The surface that the binder covers on this target is built from neighbouring helices, a stretch of strand near the start of the chain, and the loops beside them. It is a mixed surface: greasy side chains lie close to acids, amides and exposed backbone. The target is a transcriptional regulator from Companilactobacillus, a protein of the kind that controls gene expression, and the sequence shown may be only one of its domains.

Target sequence: MFSYGKDTIAVAPGATIYEQIVDRKITISDFSQKIGMNKKDTEQLFTGKIEITPEIANKLTKILGIPTTFWLNMEAQYRDDLKQIKLEQKDSGCNFSKIEN

The binder is a nanobody, a single antibody domain that usually meets its target through three loops, CDR1, CDR2 and CDR3, carried on a framework. Its residues are counted straight along the chain shown, not by an antibody numbering scheme.

Starting binder: QVQLVESGGGLVQAEGSLRLSCLVSGDDFRYSRLGWYRQAPGKQREFVARIVTERNTYYADSVRGRFTISKDNSKKTLYLQMGSLQPEDTAVYYCRLLGYGNYWGQGTQVTVSS

Predicted structure:
Amino acid sequence: MFSYGKDTIAVAPGATIYEQIVDRKITISDFSQKIGMNKKDTEQLFTGKIEITPEIANKLTKILGIPTTFWLNMEAQYRDDLKQIKLEQKDSGCNFSKIEN
Amino acid sequence: QVQLVESGGGLVQAEGSLRLSCLVSGDDFRYSRLGWYRQAPGKQREFVARIVTERNTYYADSVRGRFTISKDNSKKTLYLQMGSLQPEDTAVYYCRLLGYGNYWGQGTQVTVSS
Repeated sequence: MFSYGKDTIAVAPGATIYEQIVDRKITISDFSQKIGMNKKDTEQLFTGKIEITPEIANKLTKILGIPTTFWLNMEAQYRDDLKQIKLEQKDSGCNFSKIEN
Repeated sequence: QVQLVESGGGLVQAEGSLRLSCLVSGDDFRYSRLGWYRQAPGKQREFVARIVTERNTYYADSVRGRFTISKDNSKKTLYLQMGSLQPEDTAVYYCRLLGYGNYWGQGTQVTVSS
């Protein structure tokens, strides 16, 4: 999932998760079972609507072999990027929204 | 500890091309998000391009179609192929690695003359 500001692109950790399961030939169904999520929650994980908590990061480590700190650092950066995008949109997008509405 | 060393900057004529390289020391290159940012004089640092895998790339609108990000995992090197360069592309270009930590290179100057 990509989110866009003027100068900032936020990419959810779920984009990396998706690429890793594809590379390992793990189906989305198998991944959902291993991570303990239904179809809806798995889609929300891929799109960044579900936060990567330490519990989720530990499960990702067990499934994918990539350390927990990697996932937590990506989550922190994603949330910082989203915050920056909101600031960029406030500077340019809020003015447009008030005029157009 | 991860270190990033950029090279390949310089002076080039408008419509010219340059290839930037970023050599990364460390073991997390393969999984990490790698990117290029740039900062023109008197302006804020801005995103240029990002890569995770060859199939997971993204570009700022201002460079899409002109610039290509790529990497070589065996050489632990990130690349930015810059084509159709314009004076507004003049900036210090920084590589970035986001993985176990968040690391920046020292930057390499690109100057595009008209």

No binder described here has been made or tested in a laboratory; the structures and the effects on binding are all computed predictions. For the starting binder, the model finds no placement on the target that can be trusted. Each round below applies its replacements to the current lead, which at first is this starting binder.

What happens when R becomes K at position 33 in CDR1 and Y becomes V at position 100 in CDR3? The pair is inferior by the score, so the current lead stays. K keeps the positive charge of R, while V gives up the aromatic ring of Y. Neither version has a dependable placement, so no contact explains the drop, and the two replacements cannot be judged separately.

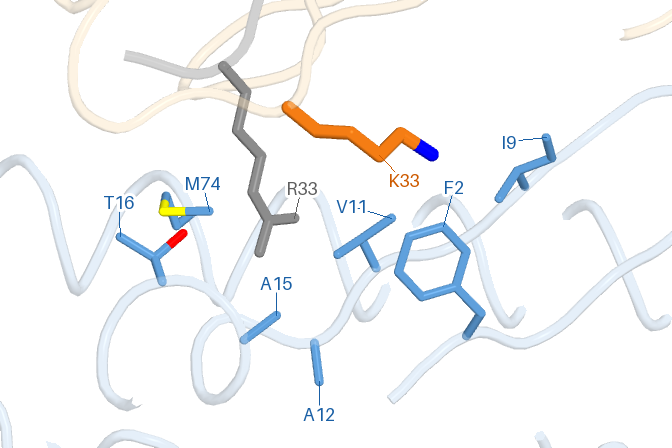
R to K at binder position 33, with the old side chain in gray, the new one in orange, and target residues F2, I9, V11, A12, A15, T16 and M74 in blue. Here and below, any dashes link polar atoms that lie close in one sampled model; a bond that most other predictions lack is treated as absent in the text.

Suppose instead that Y becomes F at position 31 and R becomes K at position 33, both in CDR1. How does this binder compare? By the score it is inferior to the current lead, which remains the starting binder. F keeps the ring of Y but loses its hydroxyl, and K again keeps the charge. With no trustworthy pose before or after, the contacts are silent on the cause, and the loss belongs to the pair.

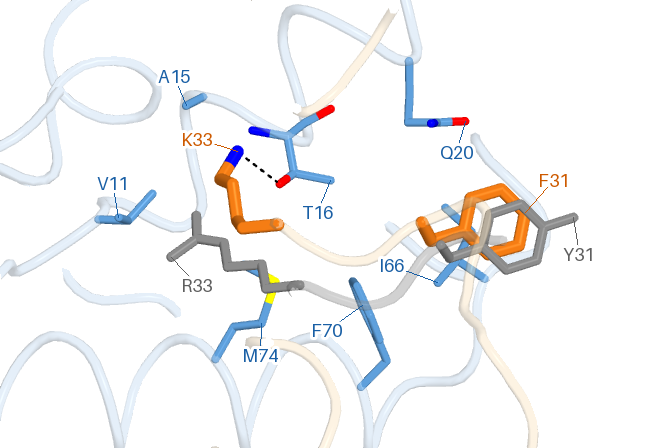
Y to F at position 31 and R to K at position 33 in the binder, shown with target residues V11, A15, T16, Q20, I66, F70 and M74.

Position 98 lies in CDR3 and holds L, a greasy side chain. What does a polar N do there? It makes almost no difference: the new binder is about equal by the score, and the replacement is not carried forward. The model still commits to no placement for either residue, so this result cannot show what position 98 does at the interface.

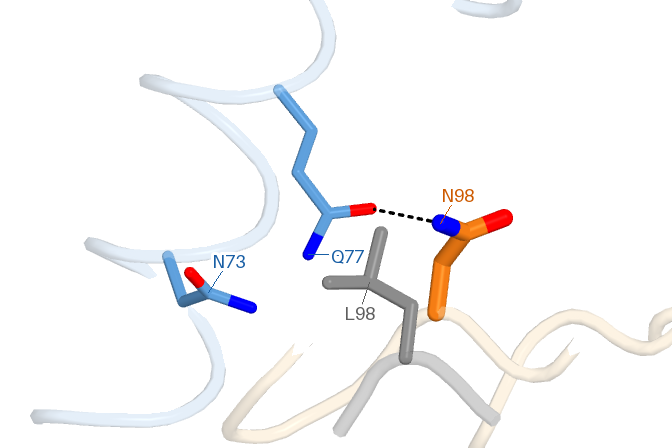
L to N at binder position 98, with target residues N73 and Q77.

Next door in CDR3 is G99, which has no side chain beyond a hydrogen. Does S, small and polar, serve as well? Here it is inferior by the score, and G stays in the current lead. S adds a little bulk and a hydroxyl, but without a reliable pose on either side of the change, there is no contact to blame.

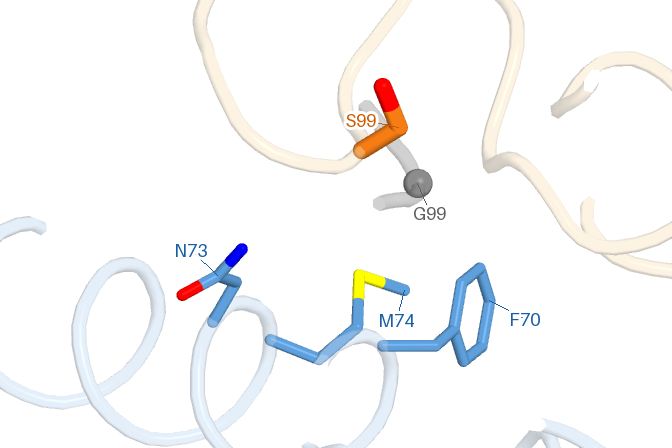
G to S at binder position 99, with target residues F70, N73 and M74.

Now two aromatic residues give way to positive charges: Y to R at position 31 in CDR1, and Y to K at position 100 in CDR3. Is the result stronger or weaker? The double replacement is inferior by the score, and both tyrosines remain. It swaps two rings for two long charged chains, yet the model places neither version with confidence. Which replacement does the harm, and how, stays open.

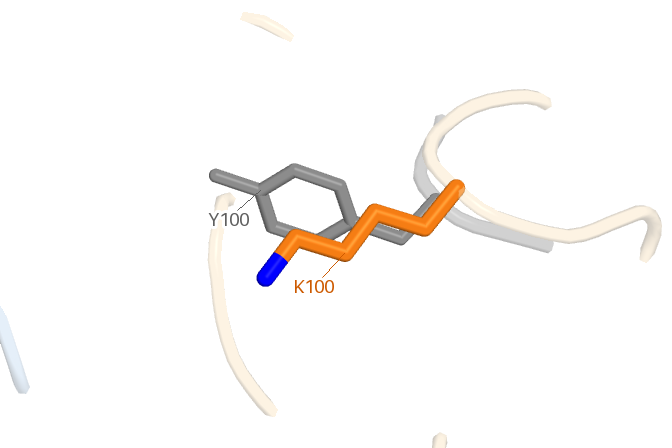
Y to K at binder position 100, with the old binder laid onto the new pose and no target residue close enough to be drawn.

What if S becomes G at position 32 in CDR1 while Y becomes Q at position 58 in CDR2? This binder is superior by the score and becomes the current lead, carrying both replacements. Contacts can now be read where none could before: G32 comes only lightly against the target's F70 and M74, while Q58 rests against the target's F2. The more substantial new contact is at position 58, but the two replacements arrive together, so neither can claim the gain.

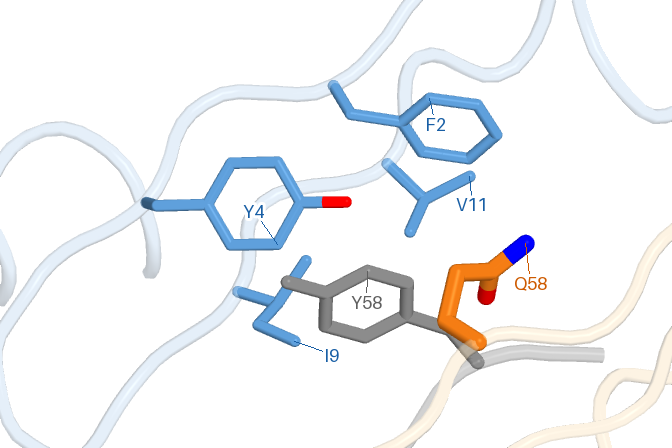
Y to Q at binder position 58, with target residues F2, Y4, I9 and V11.

Two charged residues are replaced next: D to S at position 28 in CDR1 and R to I at position 96 in CDR3. Can the current lead spare them? Not as a pair, since the variant is inferior by the score and the lead is kept. In the lead, D28 has only a slight contact with the target's F70, whereas R96 hydrogen-bonds to the target's Q77. In the variant the trusted placement is gone. I cannot form that side-chain hydrogen bond, which may contribute, though D28 changes too.

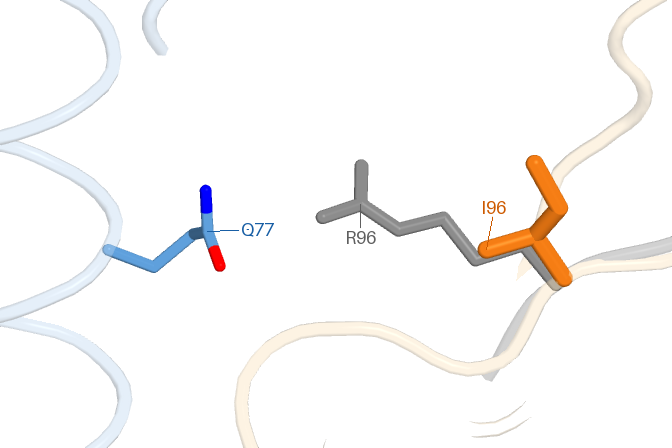
R to I at binder position 96, with the variant laid onto the earlier design's pose and target residue Q77 drawn.

Is there room for a large aromatic side chain at position 99, with Y in place of G? The replacement is far inferior by the score, so G99 is retained. In the current lead, the backbone of G99 hydrogen-bonds to the target's N73. With Y, the model no longer settles on a pose and that contact can't be assigned. A likely reason is size: a bulky ring may not fit where G sits.

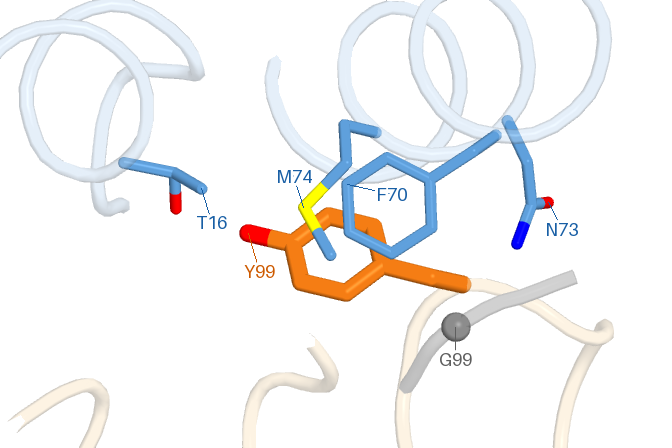
G to Y at binder position 99, with the variant laid onto the earlier design's pose and target residues T16, F70, N73 and M74 drawn.

At position 50 in CDR2, how does Q, shorter and uncharged, compare with R? It is far superior by the score, and the current lead now carries Q50. Yet R50 looks busy beforehand, hydrogen-bonding to the backbone of the target's I9 and resting on V11, while Q50 only grazes both. The gains lie elsewhere: E46 meets the target's D7, F47 forms a backbone-to-backbone hydrogen bond with D7, and Q58 reaches I9. Perhaps a smaller, neutral side chain lets the neighbouring parts of the binder settle closer.

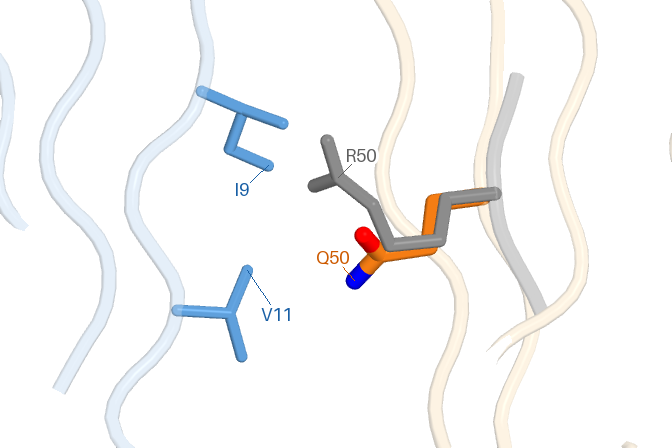
R to Q at binder position 50, with target residues I9 and V11.

G to S at position 99 comes round again, this time on a different current lead. Is the answer the same as before? No: the variant is now about equal by the score, although G still stays. The backbone hydrogen bond to the target's N73 survives, S99 gains contact with F70, and Y100 gains contact with T69. S is probably small enough to be tolerated here, but its extra contacts bring no predicted advantage.

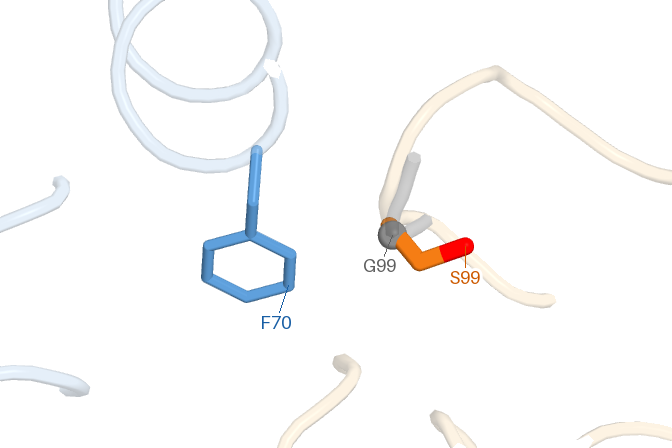
G to S at binder position 99, with target residue F70.

Two CDR3 residues change together: R to K at position 96 and L to Q at position 98. Do these replacements preserve the interface? The pair is inferior by the score and is not carried forward. R96 had a hydrogen bond to the target's Q77, where K96 makes only a faint contact; position 98 lies against Q77 with either L or Q. The backbone hydrogen bond from G101 to the target's N73 also disappears. The weakened polar contacts may account for the drop, without showing which replacement is responsible.

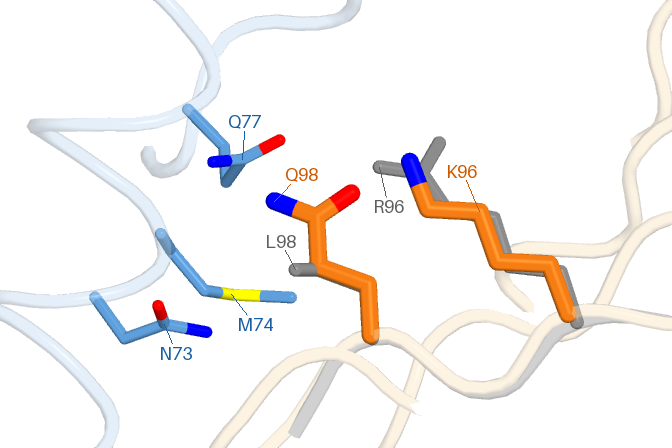
R to K at position 96 and L to Q at position 98 in the binder, with target residues N73, M74 and Q77.

Position 57, in CDR2, holds T. What follows when greasy I takes its place? The variant is superior by the score and becomes the current lead, with I57 carried forward. The contacts do not explain why. Neither T57 nor I57 keeps a steady contact with the target, and R33 even loses its hydrogen bonds to the backbone of the target's V11 and A12 and to T16.

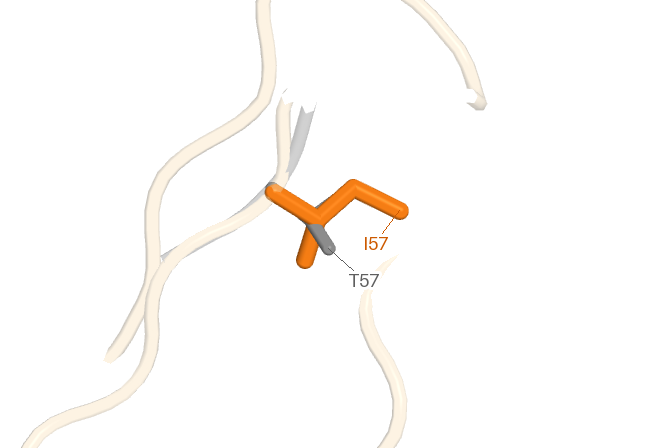
T to I at binder position 57, with no target residue close enough to be drawn.

Does Y100 need its hydroxyl, or will F do in its place? By the score, F is about equal to Y, and the current lead keeps Y. Both side chains lie against the target's P67 and F70. This suggests that the aromatic ring, which the two share, matters more here than the hydroxyl.

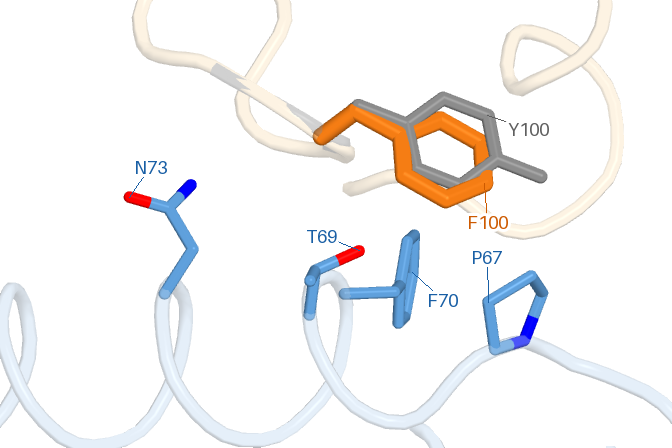
Y to F at binder position 100, with target residues P67, T69, F70 and N73.

R to L at position 96 removes a charge from CDR3 and leaves a greasy side chain. What is the cost? Little or none: the variant is about level by the score, and R96 stays in the current lead. The hydrogen bond to the target's Q77 is lost, and R33 leaves M74. In exchange, Q50 comes to rest on V11 and N102 hydrogen-bonds to N73. These gains may offset the losses.

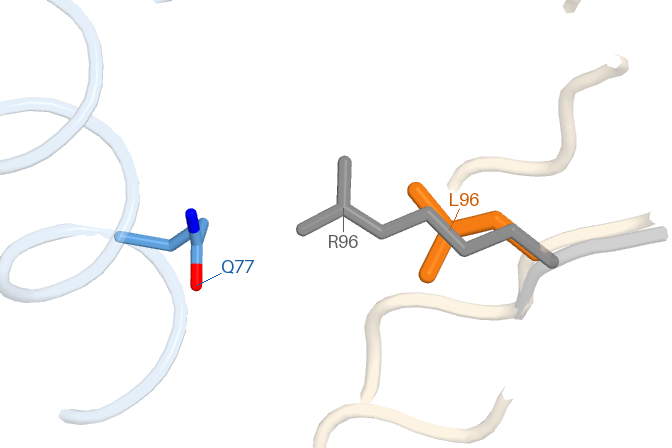
R to L at binder position 96, with target residue Q77.

How does I compare with V at position 52 in CDR2, one carbon larger and just as greasy? It is superior by the score, and I52 enters the current lead. V52 lies against the target's E19; I52 keeps that contact and adds A15. Nearby, N56 gains a hydrogen bond to E19. The extra carbon probably helps fill the space beside A15.

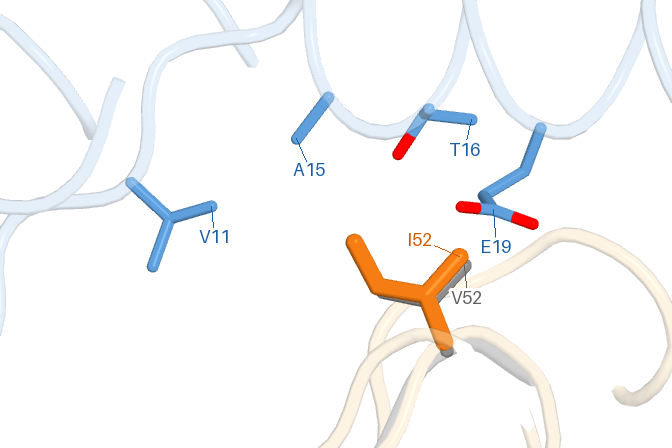
V to I at binder position 52, with target residues V11, A15, T16 and E19.

Finally, D becomes I at position 28 in CDR1 while G becomes W at position 99 in CDR3. Does the current lead withstand both? It does not: the variant is far inferior by the score, and neither replacement is kept. Beforehand, D28 brushes the target's F70 and the backbone of G99 hydrogen-bonds to N73; afterwards no dependable pose remains. The bulk of W at position 99 is a plausible cause, but the change at position 28 prevents a clean verdict.

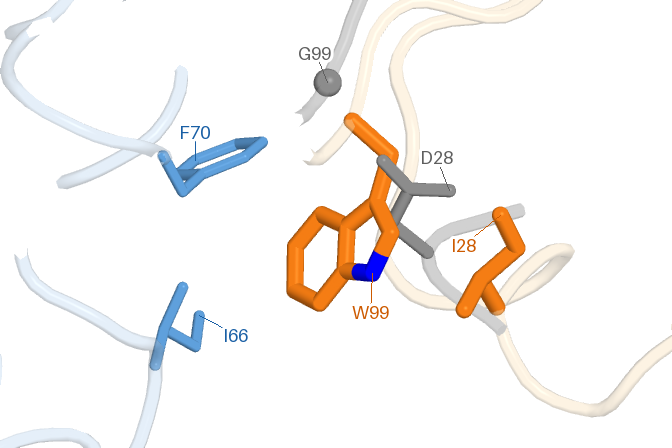
D to I at position 28 and G to W at position 99 in the binder, with target residues I66 and F70.

The overall best is therefore the binder carrying G32, Q50, I52, I57 and Q58. It is far superior by the score to the starting binder, and its predicted placement is confident.

Final binder: QVQLVESGGGLVQAEGSLRLSCLVSGDDFRYGRLGWYRQAPGKQREFVAQIITERNIQYADSVRGRFTISKDNSKKTLYLQMGSLQPEDTAVYYCRLLGYGNYWGQGTQVTVSS

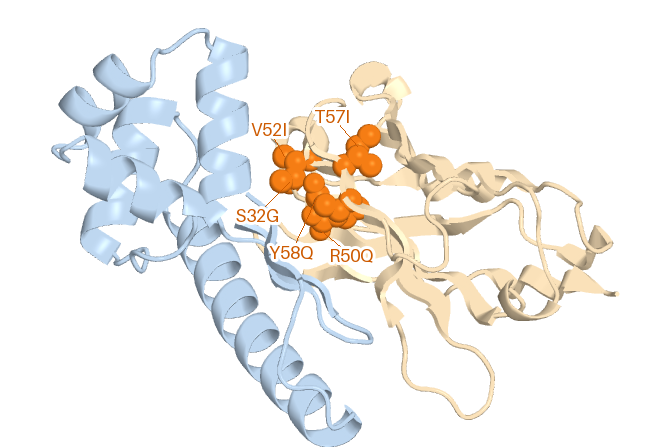
The whole final complex, with the target in pale blue, the binder in pale orange, and the side chains that differ from the start as orange spheres.

What, then, does this target want from a binder? In CDR2, the predictions favor a neutral Q over R at position 50 and I over the smaller V at position 52, where it meets A15 and E19. The acids E19 and D23 suit polar or positive partners: in the final model T53 and N56 hydrogen-bond to E19, and R55 forms salt bridges with both acids, though none of these three positions was varied. Q58 lies against F2, Y4 and I9, but its benefit was only seen together with G32. I57 is favored for reasons the contacts do not reveal.

In CDR3, position 99 calls for a small residue. G is the safest choice, S gave mixed results, and large aromatics are best avoided. Position 100 suits an aromatic ring against P67 and F70, with Y and F about equal. R96 can hydrogen-bond to Q77, yet L does about as well, so that bond seems dispensable. L98 lies against Q77, but its side-chain preference is unsettled. The backbones of G99 and G101 hold N73, and N102 hydrogen-bonds to Q77.

In CDR1, Y31 rests on I66 and F70, and R33 on V11. Keeping both is prudent, although their replacements were only tried in combinations. Two places remain less than ideal: E46 sits near the like-charged D7, and R64 near K98. Neither was varied, so whether changing them would help is an open question.